Nanobody substitutions against a DUF2203 family protein

The starting design is a 118-residue nanobody that sits against a mostly helical surface of its target, a DUF2203 family protein from Chloroflexota.

Target sequence: MTRYFTLEEAQELVNWLEEIFNGLSKLLKRLDELNDNIEQLENPVISNGLDDVVTQRIESMEQELSQTLTKINEQIQTVHQRGILVKSIQNGLVDFPYIFEDREVYLCWHSGEQEIKYWHEIDTGFPGRKPL

Starting nanobody: QVQLVESGGGLVQPGGSLRLSCVASGFTDDSYSSNWFRQAPGKEREFVAGVTRKGDIKYYADSVKGRFTVSRDDAKNTVYLQMNSLKPEDTGVYYCKRYYEIIGMSLWGQGTQVTVSS

Computed backbone of the complex, before any changes:
């Protein structure tokens, strides 16, 4: 069952969301680094003569990648448990279910914004957001 | 613990069938597209089959079209590759890849071996 927010309720969560997304940004950066490093080490041109050492290094990075994904998932679920929709960690986007003139829309927040100033139709997303 | 895990590979005779599974555990988002790749020894990894985020569009490499079918079961967080009429040239390690929109990146499994041989 969808929880709907008032603008005031959503505004009270902005500072908390910013802290969550600062943490998620660091985790996502590490995830991206691990993924790039693993892809480089799996390049067939590089594999000659280093298979055992390369294999152990990849395995270690895959373990850290898994741990990082678990932490990201836990943070996403904390936001979802409040009824807030995480749309993108990379872009720092969340939506709040909101009722406007008897229809469902989203209040839109972008990481770095000091307050919620925008809304959009359910099907337009961030590019279609409009000032409150 | 959160990673893609392929299973269902093995040794099979030409003309046989296998079904591969790709399961994600510990990451529950269902907004992803998924592709299967394979790699034979000494060869580059090649695309095999894919399915879009909604599961409404499926596409295949010419070499497997008509023999392989990709599908999703979101209740089990699983993507399948049904491989029929297998040929020796289908031999290789099969990898699952998922692109997750929420994190803006792809995740890979470690692969499962498929061997088609008498």
């Amino acid at each position: 069952m969808t929880r709907y927010f008032t603008l005031e309720e959503a505004q009270e969560l902005v500072n908390w969301l910013e802290e969550i997304f600062n943490g998620l940004s660091k985790l996502l950066k590490r995830l991206d680094e691990l993924n790039d490093n693993i892809e480089q080490l799996e390049n067939p041109v590089i594999s000659n003569g280093l298979d055992d050492v390369v294999t152990q290094r990849i395995e270690s990075m895959e373990q850290e990648l898994s741990q990082t994904l678990t932490k990201i998932n836990e943070q996403i679920q904390t936001v979802h448990q409040r009824g807030i929709l995480v749309k993108s960690i990379q872009n720092g986007l969340v939506d709040f279910p909101y009722i406007f003139e008897d229809r469902e829309v989203y209040l839109c927040w972008h990481s770095g914004e000091q307050e919620i100033k925008y809304w959009h139709e359910i099907d337009t997303g961030f590019p279609g957001r409009k000032p409150l | 613990q959160v990673q893609l895990v392929e299973s269902g590979g093995g040794l099979v005779q030409p003309g046989g069938s296998l079904r591969l599974s790709c399961v994600a555990s510990g990451f529950t988002d269902d907004s992803y597209s998924s592709n299967w790749f394979r790699q034979a020894p000494g060869k580059e990894r090649e695309f095999v089959a894919g399915v879009t985020r909604k599961g409404d569009i499926k596409y295949y490499a010419d070499s497997v079209k008509g023999r392989f079918t990709v599908s999703r079961d979101d209740a089990k967080n699983t993507v399948y590759l049904q491989m029929n009429s297998l040929k020796p040239e289908d031999t290789g390690v099969y990898y699952c890849k998922r692109y997750y929109e929420i994190i803006g990146m792809s995740l890979w499994g470690q692969g499962t071996q498929v061997t088609v041989s008498s």

Numbering is sequential along each chain and follows no antibody scheme. All structures and binding outcomes here come from computation, and none has been measured.

In the binder's CDR3, Ile102 packs against target Ile76 and Val86 and forms a backbone-to-backbone hydrogen bond with Ile89. Binder Ile103 rests on target Leu28, Met105 on Leu31 and Asp32, and Leu107 on Leu69. In CDR1, Phe27 lies against target Leu69 and Asn73, while Thr28 hydrogen bonds to Asn73 and Gln77. From the framework, Gln1 bonds through its backbone to target Ser66, and Val2 touches Leu69. Each variant is made from and compared with the incumbent, the best design up to that point.

1. I103L, in CDR3, is predicted to strengthen binding. Both the old isoleucine and the new leucine pack on target Leu28, so the contacts alone do not explain the gain. Leucine branches one carbon farther from the backbone, which may let it sit more comfortably on this hydrophobic patch. The variant becomes the incumbent.

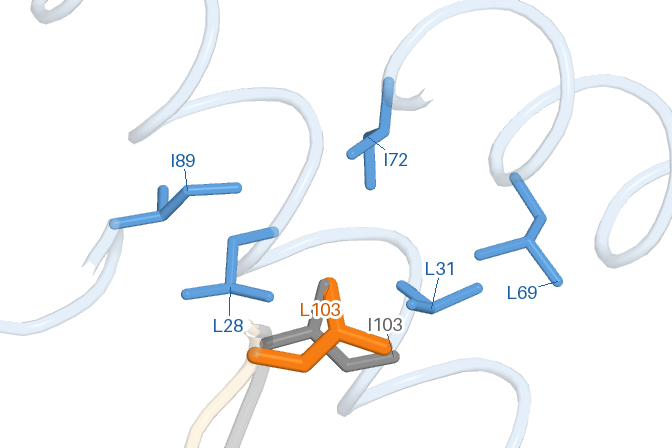
I103L near target Leu28, Leu31, Leu69, Ile72 and Ile89, with the old side chain in gray, the new one in orange and target residues in blue. Each close-up shows one of several predicted models, with close polar atoms joined by dashes; some don't hold up in repeat predictions, and the text doesn't count them.

2. I102V, in CDR3, leaves predicted binding about the same. Valine keeps the packing on target Ile76 and Val86 and the backbone bond to Ile89, while binder Gln1 and Val2 pick up hydrogen bonds to target Ser66 and Thr70. Isoleucine's extra carbon seems to matter little here. With no clear gain, Ile102 stays.

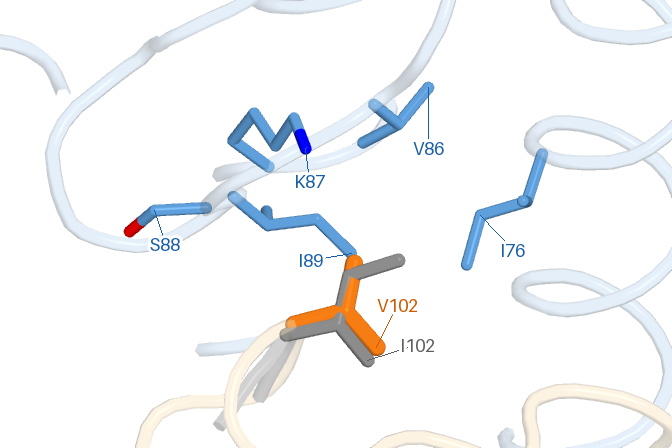
I102V beside target Ile76, Val86 and Ile89.

3. With L103Y, the nanobody is predicted to bind much more weakly. Tyrosine keeps the contact with target Leu28, reaches Leu69, Ile72 and Ile89, and hydrogen bonds to Asn73. Binder Arg45 also gains a salt bridge to target Glu42, but binder Phe27 loses its packing on Asn73. Despite the added contacts, the ring may crowd a space that leucine fits well. Leu103 is retained.

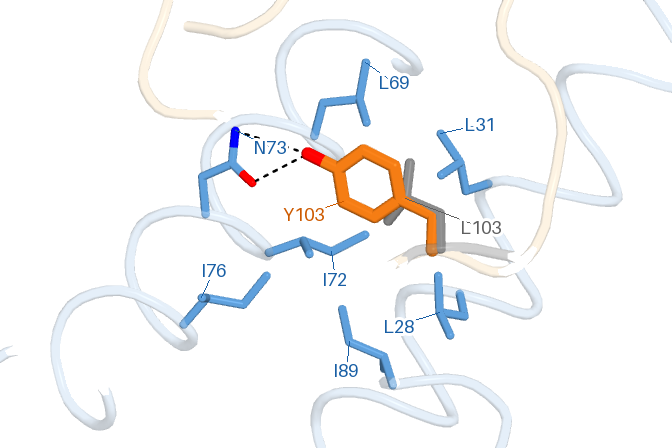
L103Y among target Leu28, Leu69, Ile72, Asn73 and Ile89.

4. F27Y, in CDR1, is computed to be unfavorable. In the incumbent, phenylalanine packs on target Leu69, Asn73 and Ile76, whereas tyrosine keeps only Asn73. Binder Ile102 also trades its packing on target Ile76 for Ile89, and Gln1 gains a hydrogen bond to Ser66. The added hydroxyl probably suits these nonpolar surroundings poorly and shifts the ring. Phe27 stays.

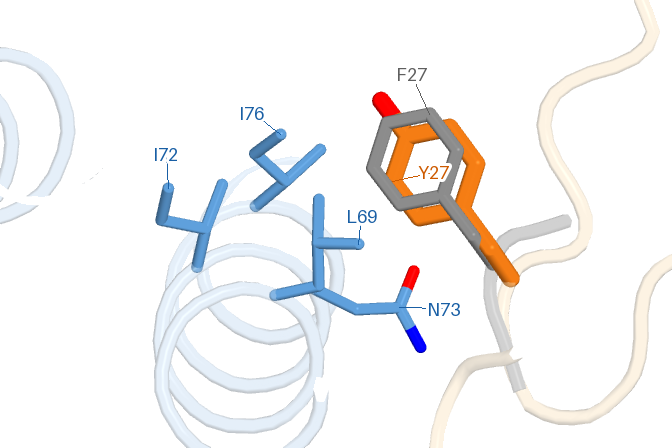
F27Y against target Leu69, Ile72, Asn73 and Ile76.

5. S106N, in CDR3, is predicted to weaken binding sharply. The serine only grazes target Asn35, yet with asparagine the nanobody has no reliable modelled placement on the target. So slight a contact does not explain the result, though a small residue may help the loop hold its shape. The substitution is dropped.

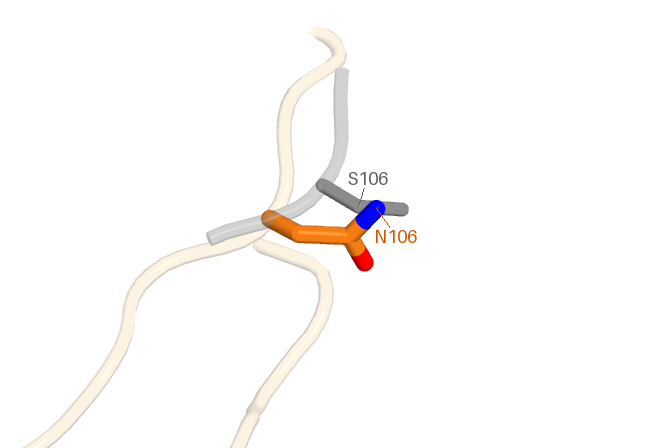
S106N, with no target residue near enough to be drawn.

6. L103V is computed to be strongly unfavorable. Leucine packs on target Leu28, but the valine variant settles into no trustworthy binding arrangement, so its contacts cannot be compared. Valine is shorter and branches next to the backbone, and it may fail to fill the site. The incumbent keeps Leu103.

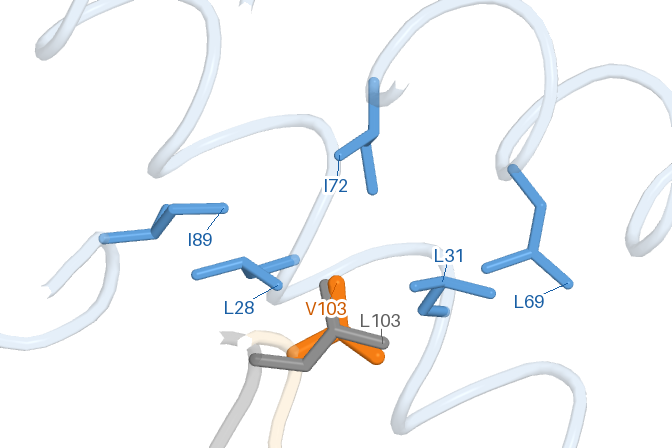
L103V near target Leu28, Leu31, Leu69, Ile72 and Ile89.

7. The CDR3 variant M105F is predicted to bind more weakly. Methionine lies on target Leu31 and Asp32. Phenylalanine keeps Leu31 but exchanges Asp32 for Asn35, and binder Leu103 loses its contact with target Leu28. A rigid ring may follow this helix surface less well than a flexible chain does. Met105 remains.

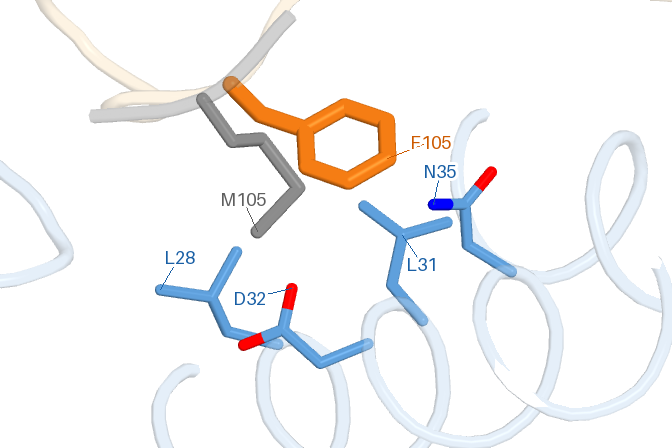
M105F alongside target Leu28, Leu31, Asp32 and Asn35.

8. G26I, in CDR1, is computed to be favorable. Glycine has no side chain to offer and makes only marginal contact with target Asn73. Isoleucine packs on Ser66, Leu69 and Thr70, and its backbone hydrogen bonds to Asn73. Binder Gln3 also comes to rest on target Leu69. The gain plausibly comes from covering more of this helix with a nonpolar side chain. This variant takes over as the incumbent, carrying Ile26 and Leu103.

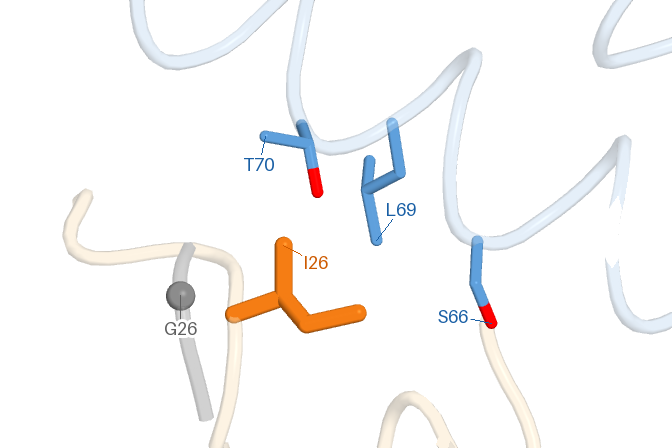
G26I next to target Ser66, Leu69 and Thr70.

9. For L103F, the prediction is much weaker binding. Like tyrosine, phenylalanine extends beyond target Leu28 to Leu69, Ile72 and Ile89, and this time binder Thr28 loses its hydrogen bond to target Gln77. Since both rings fare badly, aromatic bulk or shape is a likelier cause than tyrosine's hydroxyl. The incumbent stands.

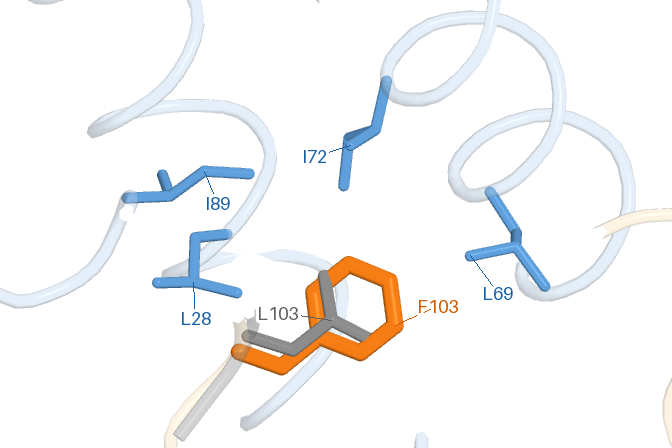
L103F among target Leu28, Leu69, Ile72 and Ile89.

10. M105E is predicted to weaken binding greatly. In the current incumbent, methionine packs on target Leu28, Leu31 and Asp32, while the glutamate variant cannot be placed on the target with confidence. In the same position, its negative charge would face two leucines and an acidic residue, so the cost of shedding water and charge repulsion are both plausible causes. Methionine is kept.

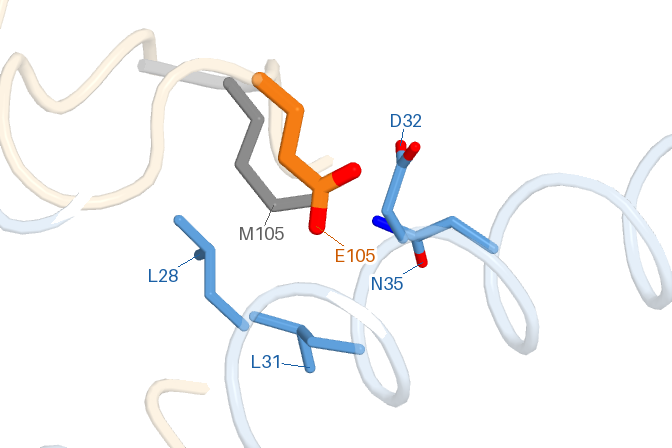
M105E laid onto the earlier design's pose, near target Leu28, Leu31, Asp32 and Asn35.

11. With S34A, in CDR1, the nanobody is predicted to bind more tightly. Neither serine nor alanine makes a consistent contact with the target, and the only interface change is the loss of the hydrogen bond from binder Thr28 to target Gln77. The contacts therefore do not account for the gain, which could come indirectly from packing within the nanobody. Ala34 joins Ile26 and Leu103 in the new incumbent.

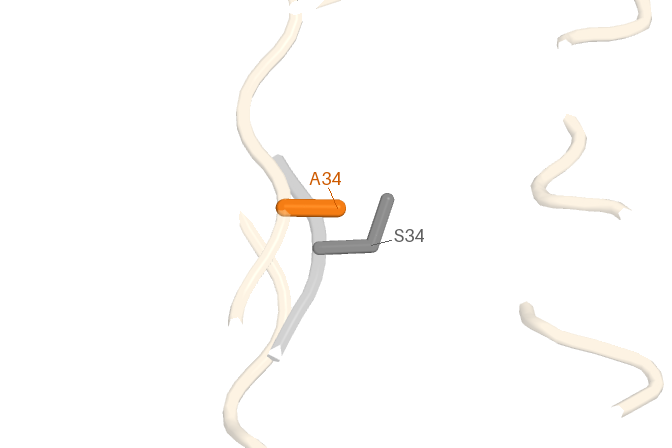
S34A, with no target residue close enough to appear.

12. L103I, which restores the starting residue, is computed to be unfavorable. Either side chain packs on target Leu28, but the surroundings shift. Binder Ile26 leaves target Ser66 and Thr70 for Asn73, and binder Ser106 loses the backbone hydrogen bond it makes to target Asn35 in the incumbent. Binder Gln3 gains a bond to target Ser66 and Phe27 a contact with Ile72, evidently without compensating. This agrees with the first variant and suggests that leucine's shape helps seat the whole interface. Leu103 stays.

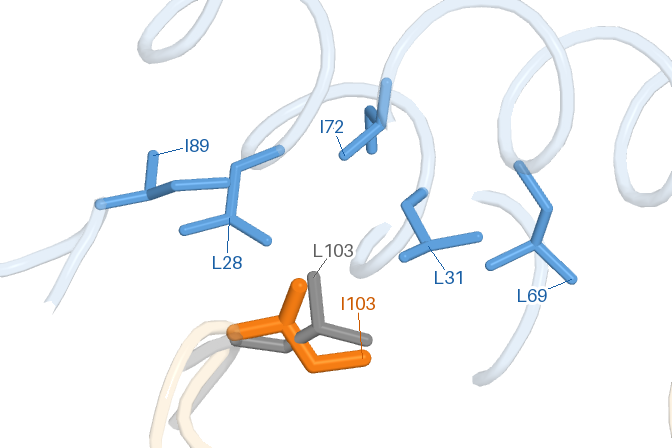
L103I near target Leu28, Leu31, Leu69, Ile72 and Ile89.

13. The CDR3 substitution L107Y is predicted to weaken binding severely. Leucine packs on target Leu69, whereas tyrosine only brushes Leu31, Asn35 and Leu69. The backbone bonds from binder Gln1 to target Ser66 and from Ser106 to Asn35 both disappear, although binder Thr28 gains a hydrogen bond to target Asn73. The larger, more polar side chain seems unable to settle between the helices. It is not carried forward.

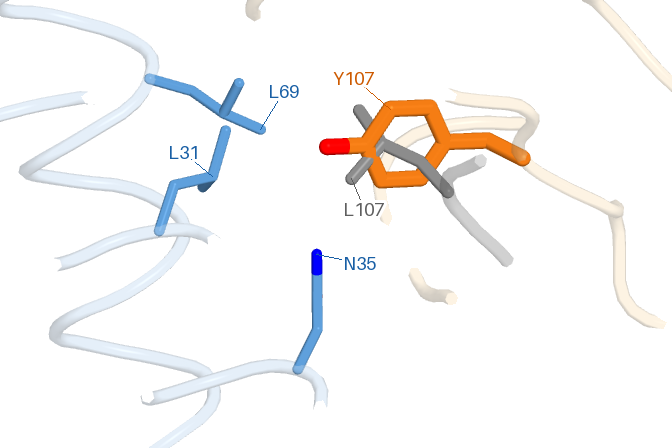
L107Y beside target Leu31, Asn35 and Leu69.

14. I102W is computed to be highly unfavorable. Tryptophan preserves the backbone bond to target Ile89 and packs on that residue, but gives up Ile76 and Val86. Binder Phe27 also loses target Ile76, and Ile26 loses Ser66 and Thr70, while Gln3 gains a hydrogen bond to Ser66. Given that valine is tolerated, the site appears to suit a compact branched side chain, and the backbone bond alone seems insufficient. Ile102 is retained.

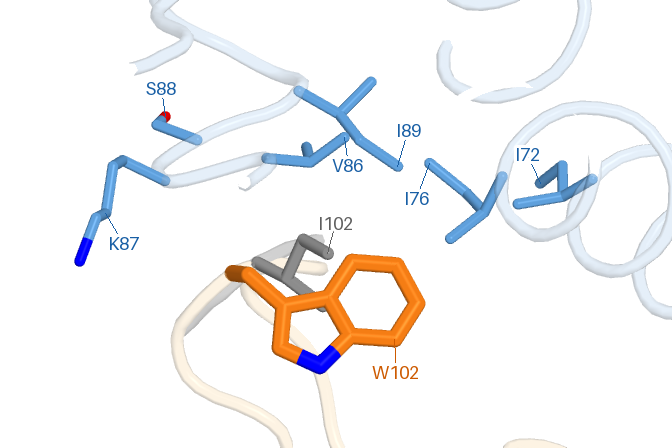
I102W near target Ile76, Val86 and Ile89.

15. M105F, now made with Ile26 and Ala34 present, is again predicted to weaken binding. This time phenylalanine keeps all of methionine's partners, target Leu28, Leu31 and Asp32. Binder Gln3 gains packing on target Leu65 and Thr28 gains hydrogen bonding to Asn73, but Ser106 loses its backbone bond to Asn35. In both backgrounds a nearby CDR3 contact is lost, which suggests that the ring disturbs the loop. The incumbent is unchanged.

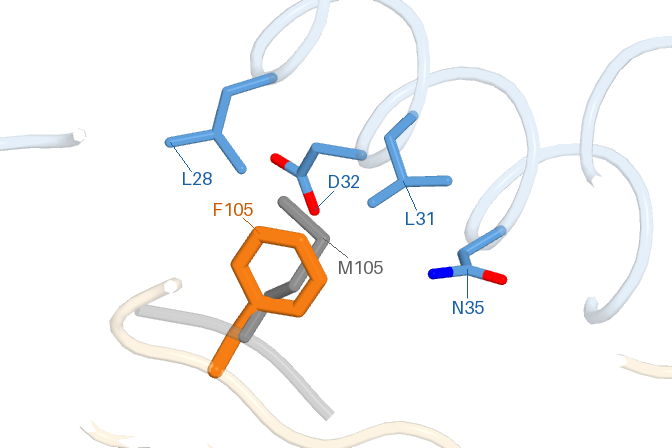
M105F against target Leu28, Leu31, Asp32 and Asn35.

16. The S106H variant is predicted to bind more weakly. Histidine keeps serine's backbone hydrogen bond to target Asn35 and nothing else changes in the contacts, so they leave the loss unexplained. Together with the asparagine result, it hints that the loop prefers a small residue here. Ser106 stays.

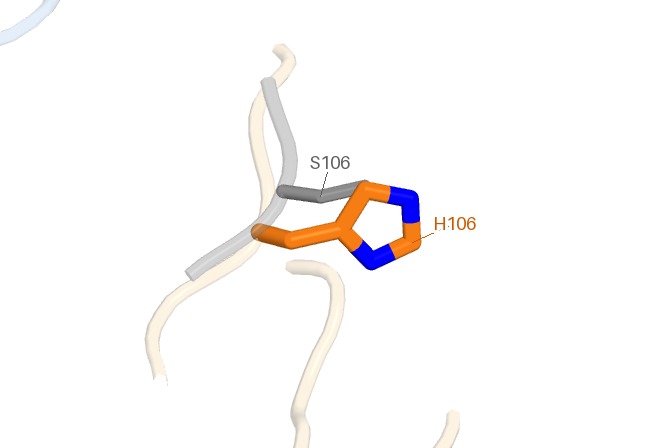
S106H, with no target residue within drawing range.

The best design overall is variant 11, which carries G26I, S34A and I103L. It is predicted to bind much more tightly than the starting nanobody, and its modelled interface is a confident one.

Final nanobody: QVQLVESGGGLVQPGGSLRLSCVASIFTDDSYSANWFRQAPGKEREFVAGVTRKGDIKYYADSVKGRFTVSRDDAKNTVYLQMNSLKPEDTGVYYCKRYYEILGMSLWGQGTQVTVSS

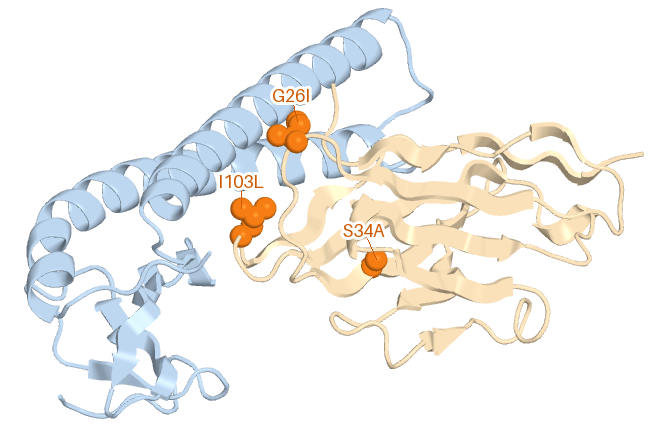
The whole final complex, with the target in pale blue, the binder in pale orange and the side chains that differ from the start as orange spheres.

For this target, the predictions favor well-fitted, mostly nonpolar side chains supported by backbone hydrogen bonds. In the binder's CDR1, they favor isoleucine over glycine at 26, covering target Ser66, Leu69 and Thr70, and phenylalanine over tyrosine at 27, against Leu69, Asn73 and Ile76. Alanine is preferred to serine at 34, away from the contact surface.

In CDR3, they favor isoleucine or valine at 102 for target Ile76 and Val86, leucine specifically at 103 for Leu28, flexible methionine at 105 for Leu28, Leu31 and Asp32, serine at 106, and leucine at 107 for Leu69. The binder's backbone bonds to target Ser66 from Gln1, to Asn73 from Ile26, to Ile89 from Ile102 and to Asn35 from Ser106. Framework Gln3 also packs on target Leu69, and Trp108 packs on and hydrogen bonds to Glu39, though no framework position is varied here.

The predictions argue against the aromatic replacements tried at binder positions 102, 103, 105 and 107, against valine or isoleucine at 103, against a negative charge at 105 near target Asp32, and against asparagine or histidine at 106. They favor a side chain that fits without displacing its neighbors over one that simply touches more of the target.